# Substitutions in a nanobody designed against GrpE

The starting design is a 119-residue nanobody modelled against GrpE from Eubacteriales. Every structure and binding effect described here is a computational prediction, with no experimental measurement behind it.

Target sequence: MDIRGIWKIKELRMPTPEGEKVFTPDNIPDKEEFDDIARMMQCTTEFAEDGVLNTLLFVPEEMREQAKAQGAVIRDDGYAVVDSTKWKEENGKFYYDTKTEGEVFGEKIDPFAEISVTTDGYLVYGYGTILLERA

Starting nanobody: QVQLVESGGGLVQAGGSLRLSCTASGRTPSIFSLAWFRQAPGKEREFLATVDVIFYETYYMDSVKGRFTISRDKGKNTVYLQMDSLKPEDTAVYYCTARGFQGPPYRYWGQGTQVTVSS

Modelled complex:
């Protein structure tokens, strides 16, 4: 399966002390402590041909000067690259660079984590917490 | 793996000021959002303020608006909370929090720093 292209968040799964919360674009609570989740759900994920994995956010035209003044790089299509990392395919499986550092039992952690593909053609990303569908 | 370390707490007289700092230690995934919470004895954690790391827009709960200012250093994993006109009701443990891109989207929490405001 070719995962290149643009994907949007279908589900975001968040563990809490009361159990797992599942967010979709339609069920985000209207509370200020969840405003960051609302913005995450507006982001898209781009798997580019050059092994680059971009997190993108569309910036309305009226906000672009403010965003640029704060250091945003806005593409010609109006999308800001709000984060960037690497992805790769090895032996028919997909991976992304989590940028995680450290050791487990004296050995360095491999920073690459698997991206799995569901039978319905969704991607499972972020250690099983993010479900992506094609945009 | 990700550790947030708060500092700058302490004892202060009512009407005084404190500046809290929060620094991420170790290499972290890119930070998506930053926020401050507090917890007074016998009460639930209270969301106070957040800064949008994309547009740098700030939001404050009414209880602290006009007295507290959240900020961060561009290009650094450090967030600040400037607290002015402190009241005894502000006595609490203050926590900084973050969420990261592309790692687990959990809210990471610091251990907290005590702020005590005497009358």
């Amino acid at each position: 399966m070719d995962i290149r292209g643009i994907w949007k968040i279908k589900e975001l799964r968040m563990p809490t002390p009361e159990g797992e919360k599942v967010f979709t674009p339609d069920n985000i609570p209207d509370k200020e402590e969840f405003d960051d989740i609302a913005r995450m759900m507006q982001c898209t994920t781009e798997f580019a041909e050059d092994g680059v994995l971009n997190t993108l956010l569309f910036v309305p035209e009226e906000m672009r000067e403010q965003a640029k003044a704060q250091g945003a790089v806005i593409r010609d299509d109006g999308y800001a690259v709000v984060d960037s990392t690497k992805w790769k395919e090895e032996n028919g499986k997909f991976y992304y660079d989590t940028k995680t550092e450290g050791e487990v039992f004296g050995e360095k952690i491999d920073p690459f984590a698997e991206i799995s593909v569901t039978t319905d053609g969704y991607l499972v990303y972020g250690y099983g917490t993010i479900l992506l569908e094609r945009a | 793996q990700v550790q947030l370390v708060e500092s700058g707490g302490g004892l202060v007289q009512a009407g005084g000021s404190l500046r809290l700092s929060c620094t991420a230690s170790g290499r972290t995934p890119s930070i998506f959002s930053l926020a401050w919470f507090r917890q007074a004895p016998g009460k639930e954690r209270e969301f106070l303020a957040t800064v949008d790391v994309i547009f740098y827009e700030t939001y404050y709960m009414d209880s602290v608006k006009g007295r507290f200012t959240i900020s961060r250093d561009k290009g650094k994993n450090t967030v600040y909370l400037q607290m002015d006109s402190l009241k005894p009701e502000d006595t609490a443990v203050y926590y900084c929090t973050a969420r990261g891109f592309q790692g687990p989207p959990y809210r990471y929490w610091g251990q907290g720093t005590q702020v005590t405001v005497s009358s």

Numbering is sequential along each chain, not by an antibody scheme. The nanobody's F32, S33, D52 and R99 meet the target's D36–M40 helix. CDR2 rests against target L57, M63 and Q70, while CDR3 reaches across to target D83, L12 and T129. Each design modifies the baseline, the best design so far, and all substitutions are in the binder.

## Y59→D and R99→M

This variant looks like neither a better nor a worse predicted binder than the baseline. Position 59 loses its hydrogen bond to target E32 and brings a negative charge near target D35. M99 trades a salt bridge with target D36 for added packing on M40, which may compensate. Neither is kept.

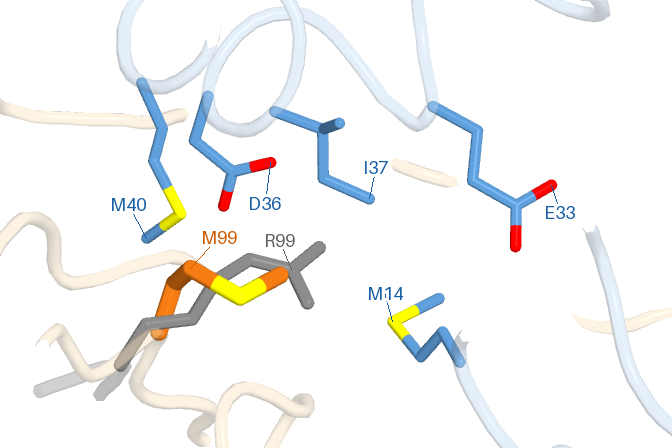
R99→M near target D36, I37 and M40, with the old side chain gray, the new one orange and target residues blue. Only one of the repeated predictions is pictured each time, with dashes for its possible hydrogen bonds; only those that persist from model to model count as bonds in the text.

## S30→E

S30→E leaves predicted binding unchanged and is set aside. The serine hydrogen-bonds to target D83 and K99. Glutamate forms a salt bridge with the lysine but sits near the aspartate, so attraction and repulsion plausibly cancel.

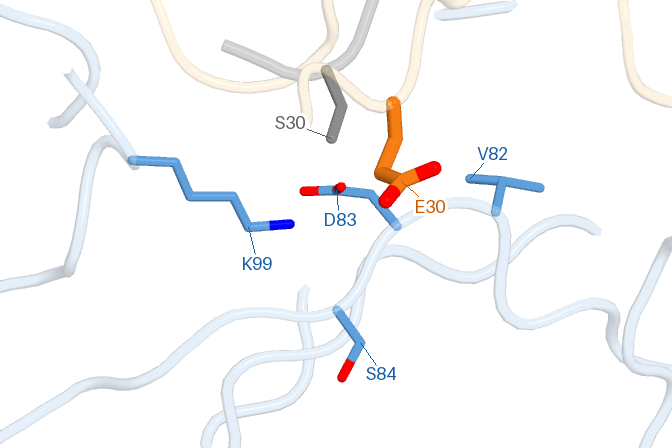
S30→E beside target D83 and K99.

## P105→V

Introduced into the baseline, P105→V produces a predicted gain and is retained. Proline packs against target L12 and T129, whereas valine only grazes M14, P15 and T129. The benefit may be indirect: with one ring constraint removed from CDR3, binder P104 reaches target L12 and M14.

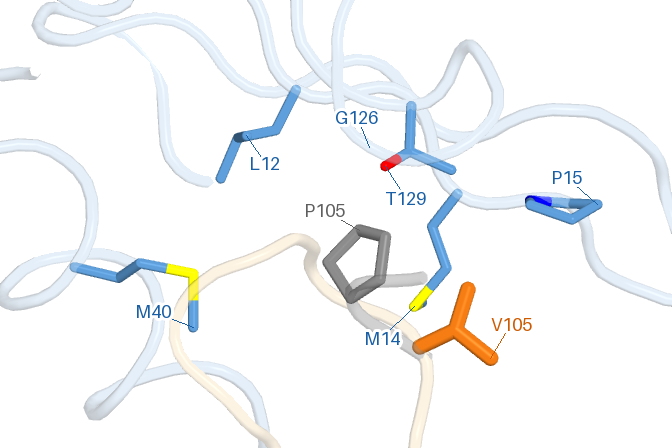
P105→V among target L12, M14, P15 and T129.

## Y56→D

Y56→D makes the modelled binder no more or less sticky, and the baseline stands. Aspartate preserves the hydrogen bond to target Q70 without the ring's packing, suggesting that the ring contributes little.

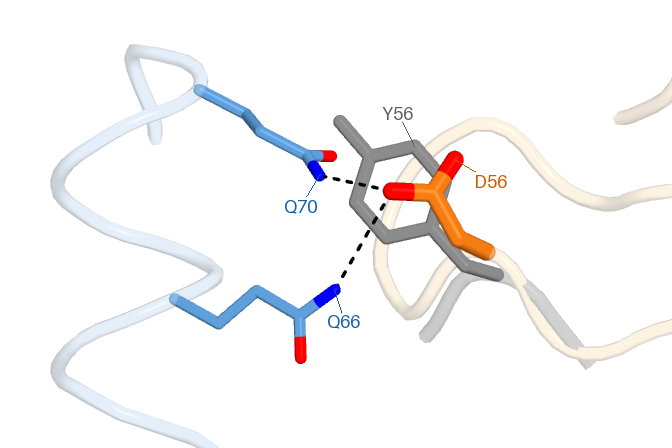
Y56→D beside target Q66 and Q70.

## F55→L and Y56→S

Predicted affinity shows no departure from the baseline, which is kept. Position 55 shifts from target R39 and L57 toward A67, retaining M63 and adding a backbone hydrogen bond to Q66. Serine at 56 still hydrogen-bonds to target Q70.

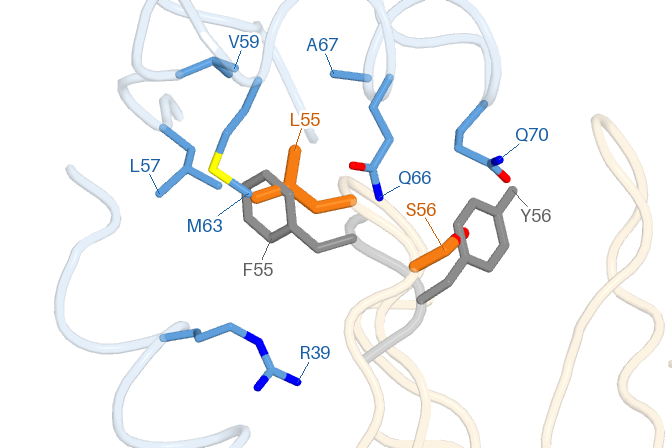
F55→L and Y56→S near target R39, L57, M63 and Q70.

## F55→Y and Y56→D

This variant looks like a better predicted binder and becomes the baseline. Y55 keeps the phenylalanine's contacts with target R39, L57 and M63, extends to V59, Q66 and A67, and makes a backbone hydrogen bond to Q66. D56 rests against target Q70. Since Y56→D alone is neutral, the tyrosine's broader coverage probably supplies the gain.

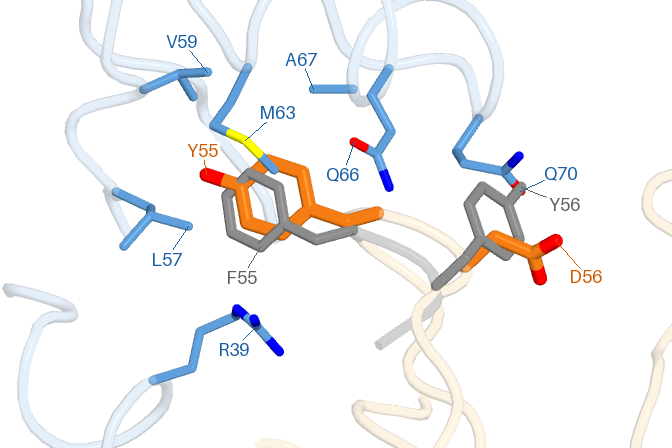
F55→Y and Y56→D near target R39, L57, M63, Q66 and Q70.

## Y55→K and F101→Y

Together these hurt predicted binding severely and are discarded. The nanobody adopts a different pose, with K55 on target F34 and residue 101 moving from target T55, V82 and D83 to D36 and R39. Both substitutions add polarity at partly hydrophobic patches, and either could be responsible.

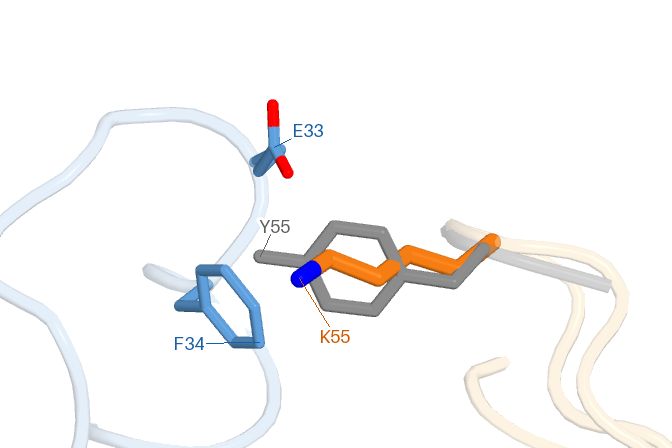
Y55→K near target E33 and F34, with the old binder laid onto the new pose.

## R99→W and P104→W

Introduced into the baseline, this pair produces a large predicted loss and is dropped. No reliable pose emerges, so the new contacts are unknown. Tryptophan cannot replace R99's salt bridge to target D36, and may be too bulky where P104 meets target L12, M14 and T129.

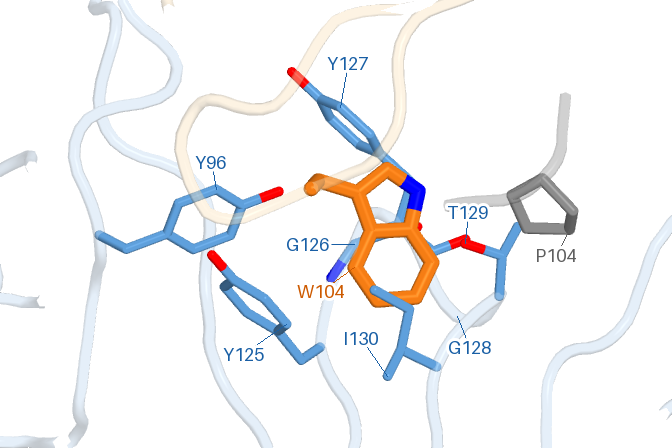
P104→W near target Y127, T129 and I130, with the variant laid onto the earlier design's pose.

## Y55→G and G103→R

These substitutions leave the modelled binder about as sticky as before and are not kept. Glycine gives up all of Y55's steady contacts. Position 103, previously only brushing the target, now packs on its Y127, as arginine's flat guanidinium group often does with aromatic rings. One change may offset the other.

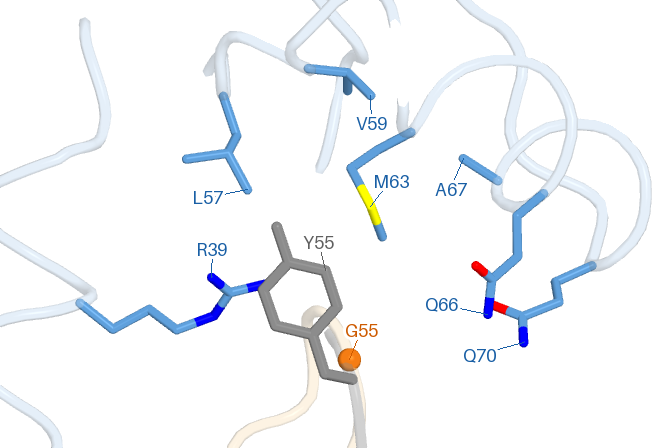
Y55→G near target R39, L57, M63 and Q66.

## I54→T and E57→H

Predicted affinity declines sharply, and the baseline stands. I54 packs against target R39, L57 and V82, whereas threonine only skims L57 and Q70. Histidine at 57 replaces the salt bridge to target R39 with a hydrogen bond and packing. Lost hydrophobic contact is a plausible cause, though the two effects are not separated.

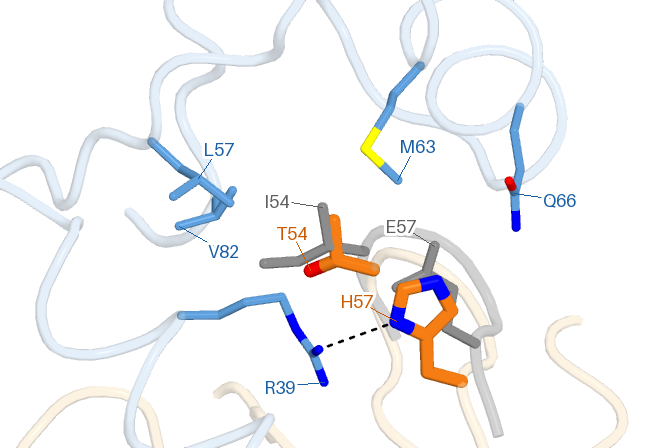
I54→T and E57→H near target R39, L57 and V82.

## D56→R

The D56→R variant looks like a worse predicted binder and is dropped. Unlike aspartate, arginine scarcely reaches target Q70, and binder Y55 loses its backbone hydrogen bond to Q66. The long, positive side chain may unsettle CDR2.

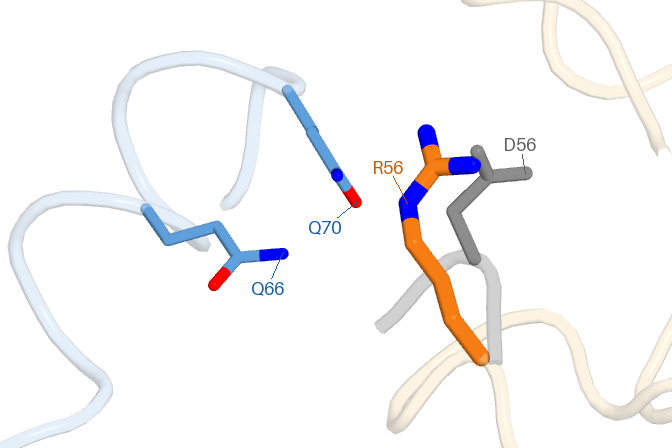
D56→R beside target Q66 and Q70.

## Y55→F and P104→W

This combination greatly harms predicted binding and is discarded. No dependable pose shows what replaces Y55's broad packing or P104's contacts with target L12, M14 and T129. Earlier designs hold their pose with F55, while both carrying W104 lack one, which casts suspicion on the tryptophan.

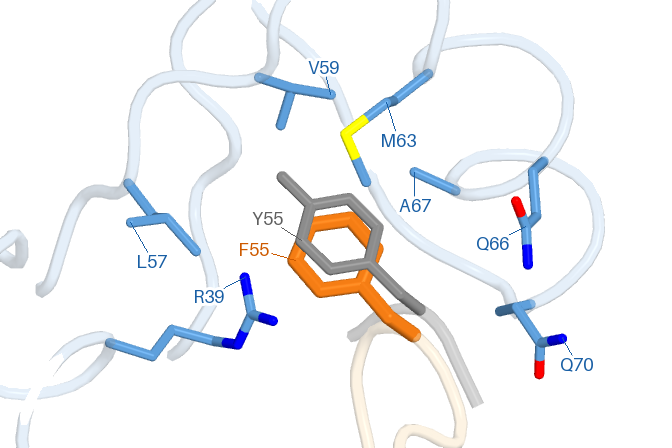
Y55→F near target R39, L57, M63 and Q66.

## Y55→F and V105→P

Introduced into the baseline, these two reversions produce a predicted loss and are not kept. F55 contacts only target L57 and A67, losing much of the tyrosine's coverage. P105 packs more closely than valine, on target L12, M14 and T129, so closer contact there evidently does not ensure a better design.

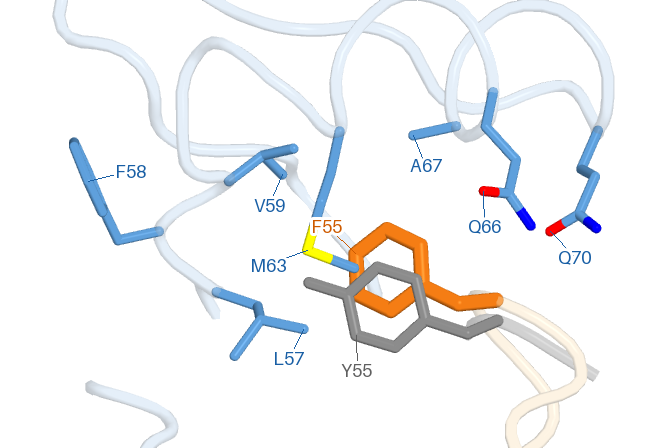
Y55→F near target L57, M63, Q66 and A67.

## G100→L and Y106→S

This pair makes the modelled binder stickier and is carried forward. Direct contacts do not explain why: position 100 grazes target M40 before and after, and position 106 exchanges slight contact with target E33 for slight contact with M14. CDR3 may settle differently, since binder Q102 gains a backbone hydrogen bond to target Y96 and P104 reaches Y127.

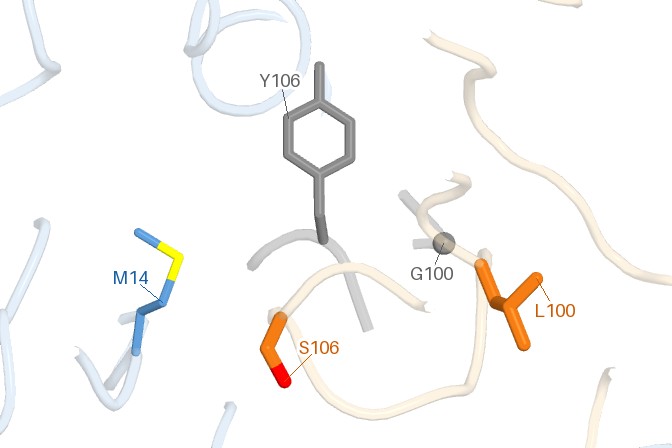
G100→L and Y106→S with target M14, the old binder laid onto the new pose.

## E57→S

Predicted affinity stays level, so E57 remains. Serine exchanges the salt bridge to target R39 for a hydrogen bond to Q66, suggesting that this charge pair is replaceable.

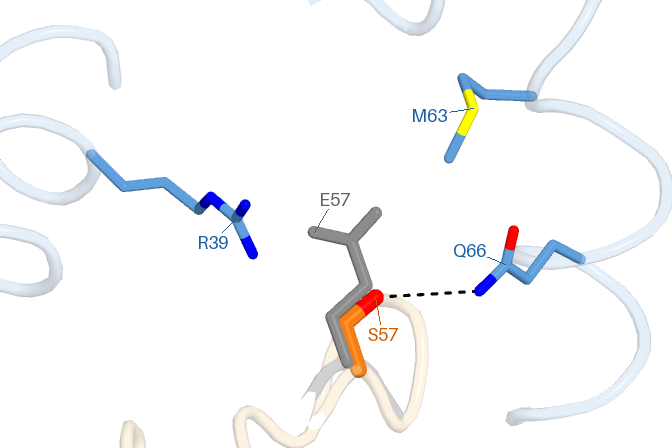
E57→S near target R39, M63 and Q66.

## Y55→L and G103→R

This variant looks like a better predicted binder and becomes the baseline. L55 covers less than tyrosine but packs on target R39 and L57, while R103 adds packing on target Y127 that glycine lacks. The earlier pairing of R103 with G55 is neutral, so retaining a hydrophobic side chain at 55 may matter, although that design also differs at 100 and 106.

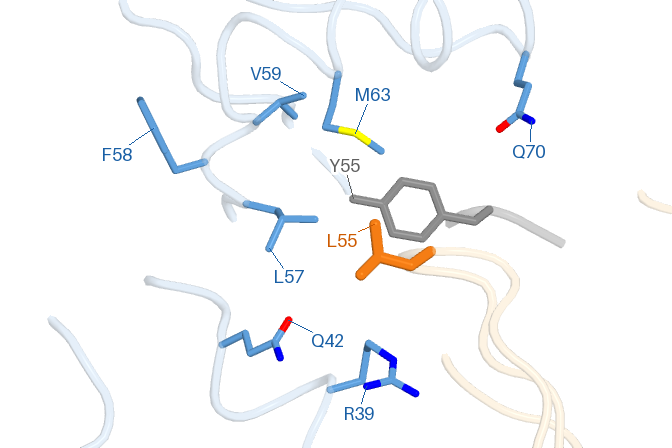
Y55→L near target R39, L57 and M63.

## F32→Q and I54→N

These substitutions badly hurt predicted binding and are discarded. Q32 hydrogen-bonds to the backbone of target D36 but loses the phenylalanine's packing on M40. N54 contacts only target V82, where isoleucine covers R39, M40, C43 and L57. Polar amides probably suit this largely hydrophobic surface poorly.

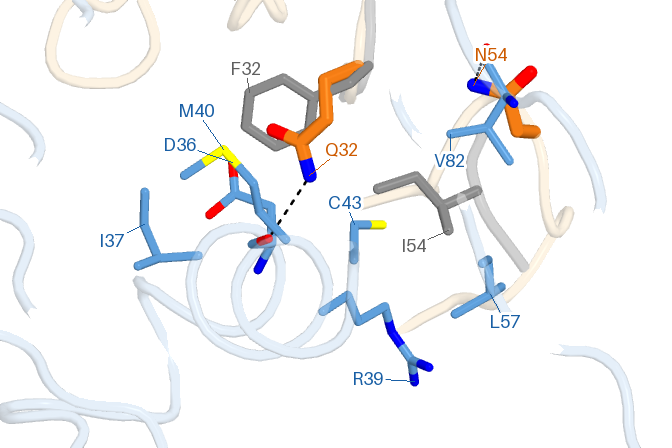
F32→Q and I54→N near target D36, M40, C43 and L57.

## What the target favors

The best design carries F55→L, Y56→D, G100→L, G103→R, P105→V and Y106→S. It is predicted to bind far better than the start, with a confidently modelled interface.

Final nanobody: QVQLVESGGGLVQAGGSLRLSCTASGRTPSIFSLAWFRQAPGKEREFLATVDVILDETYYMDSVKGRFTISRDKGKNTVYLQMDSLKPEDTAVYYCTARLFQRPVSRYWGQGTQVTVSS

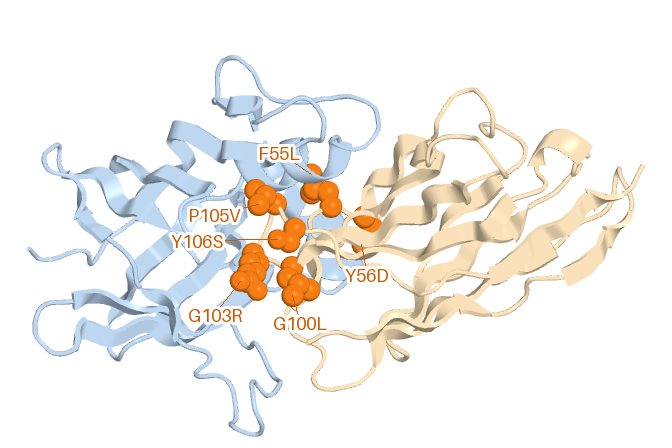
The final complex, with the target pale blue, the binder pale orange and the substituted side chains as orange spheres.

The predictions favor hydrophobic cover around target R39, M40, L57 and V82, supplied by binder F32, I54, L55 and F101. Position 55 takes leucine or tyrosine, depending on its accompanying substitutions. In CDR3, they favor proline at 104, valine at 105, L100 together with S106, and, alongside L55, arginine at 103 against target Y127.

Polar contacts complete the interface: binder S30 and Q102 meet target D83, S33 and R99 meet D36, and D52 meets R39. The salt bridges from binder 57 and 99 appear replaceable, and position 56 tolerates tyrosine, aspartate or serine. The predictions disfavor arginine at 56 and, on evidence from paired substitutions only, tryptophan at 104 and more polar side chains at 32, 54 and 101.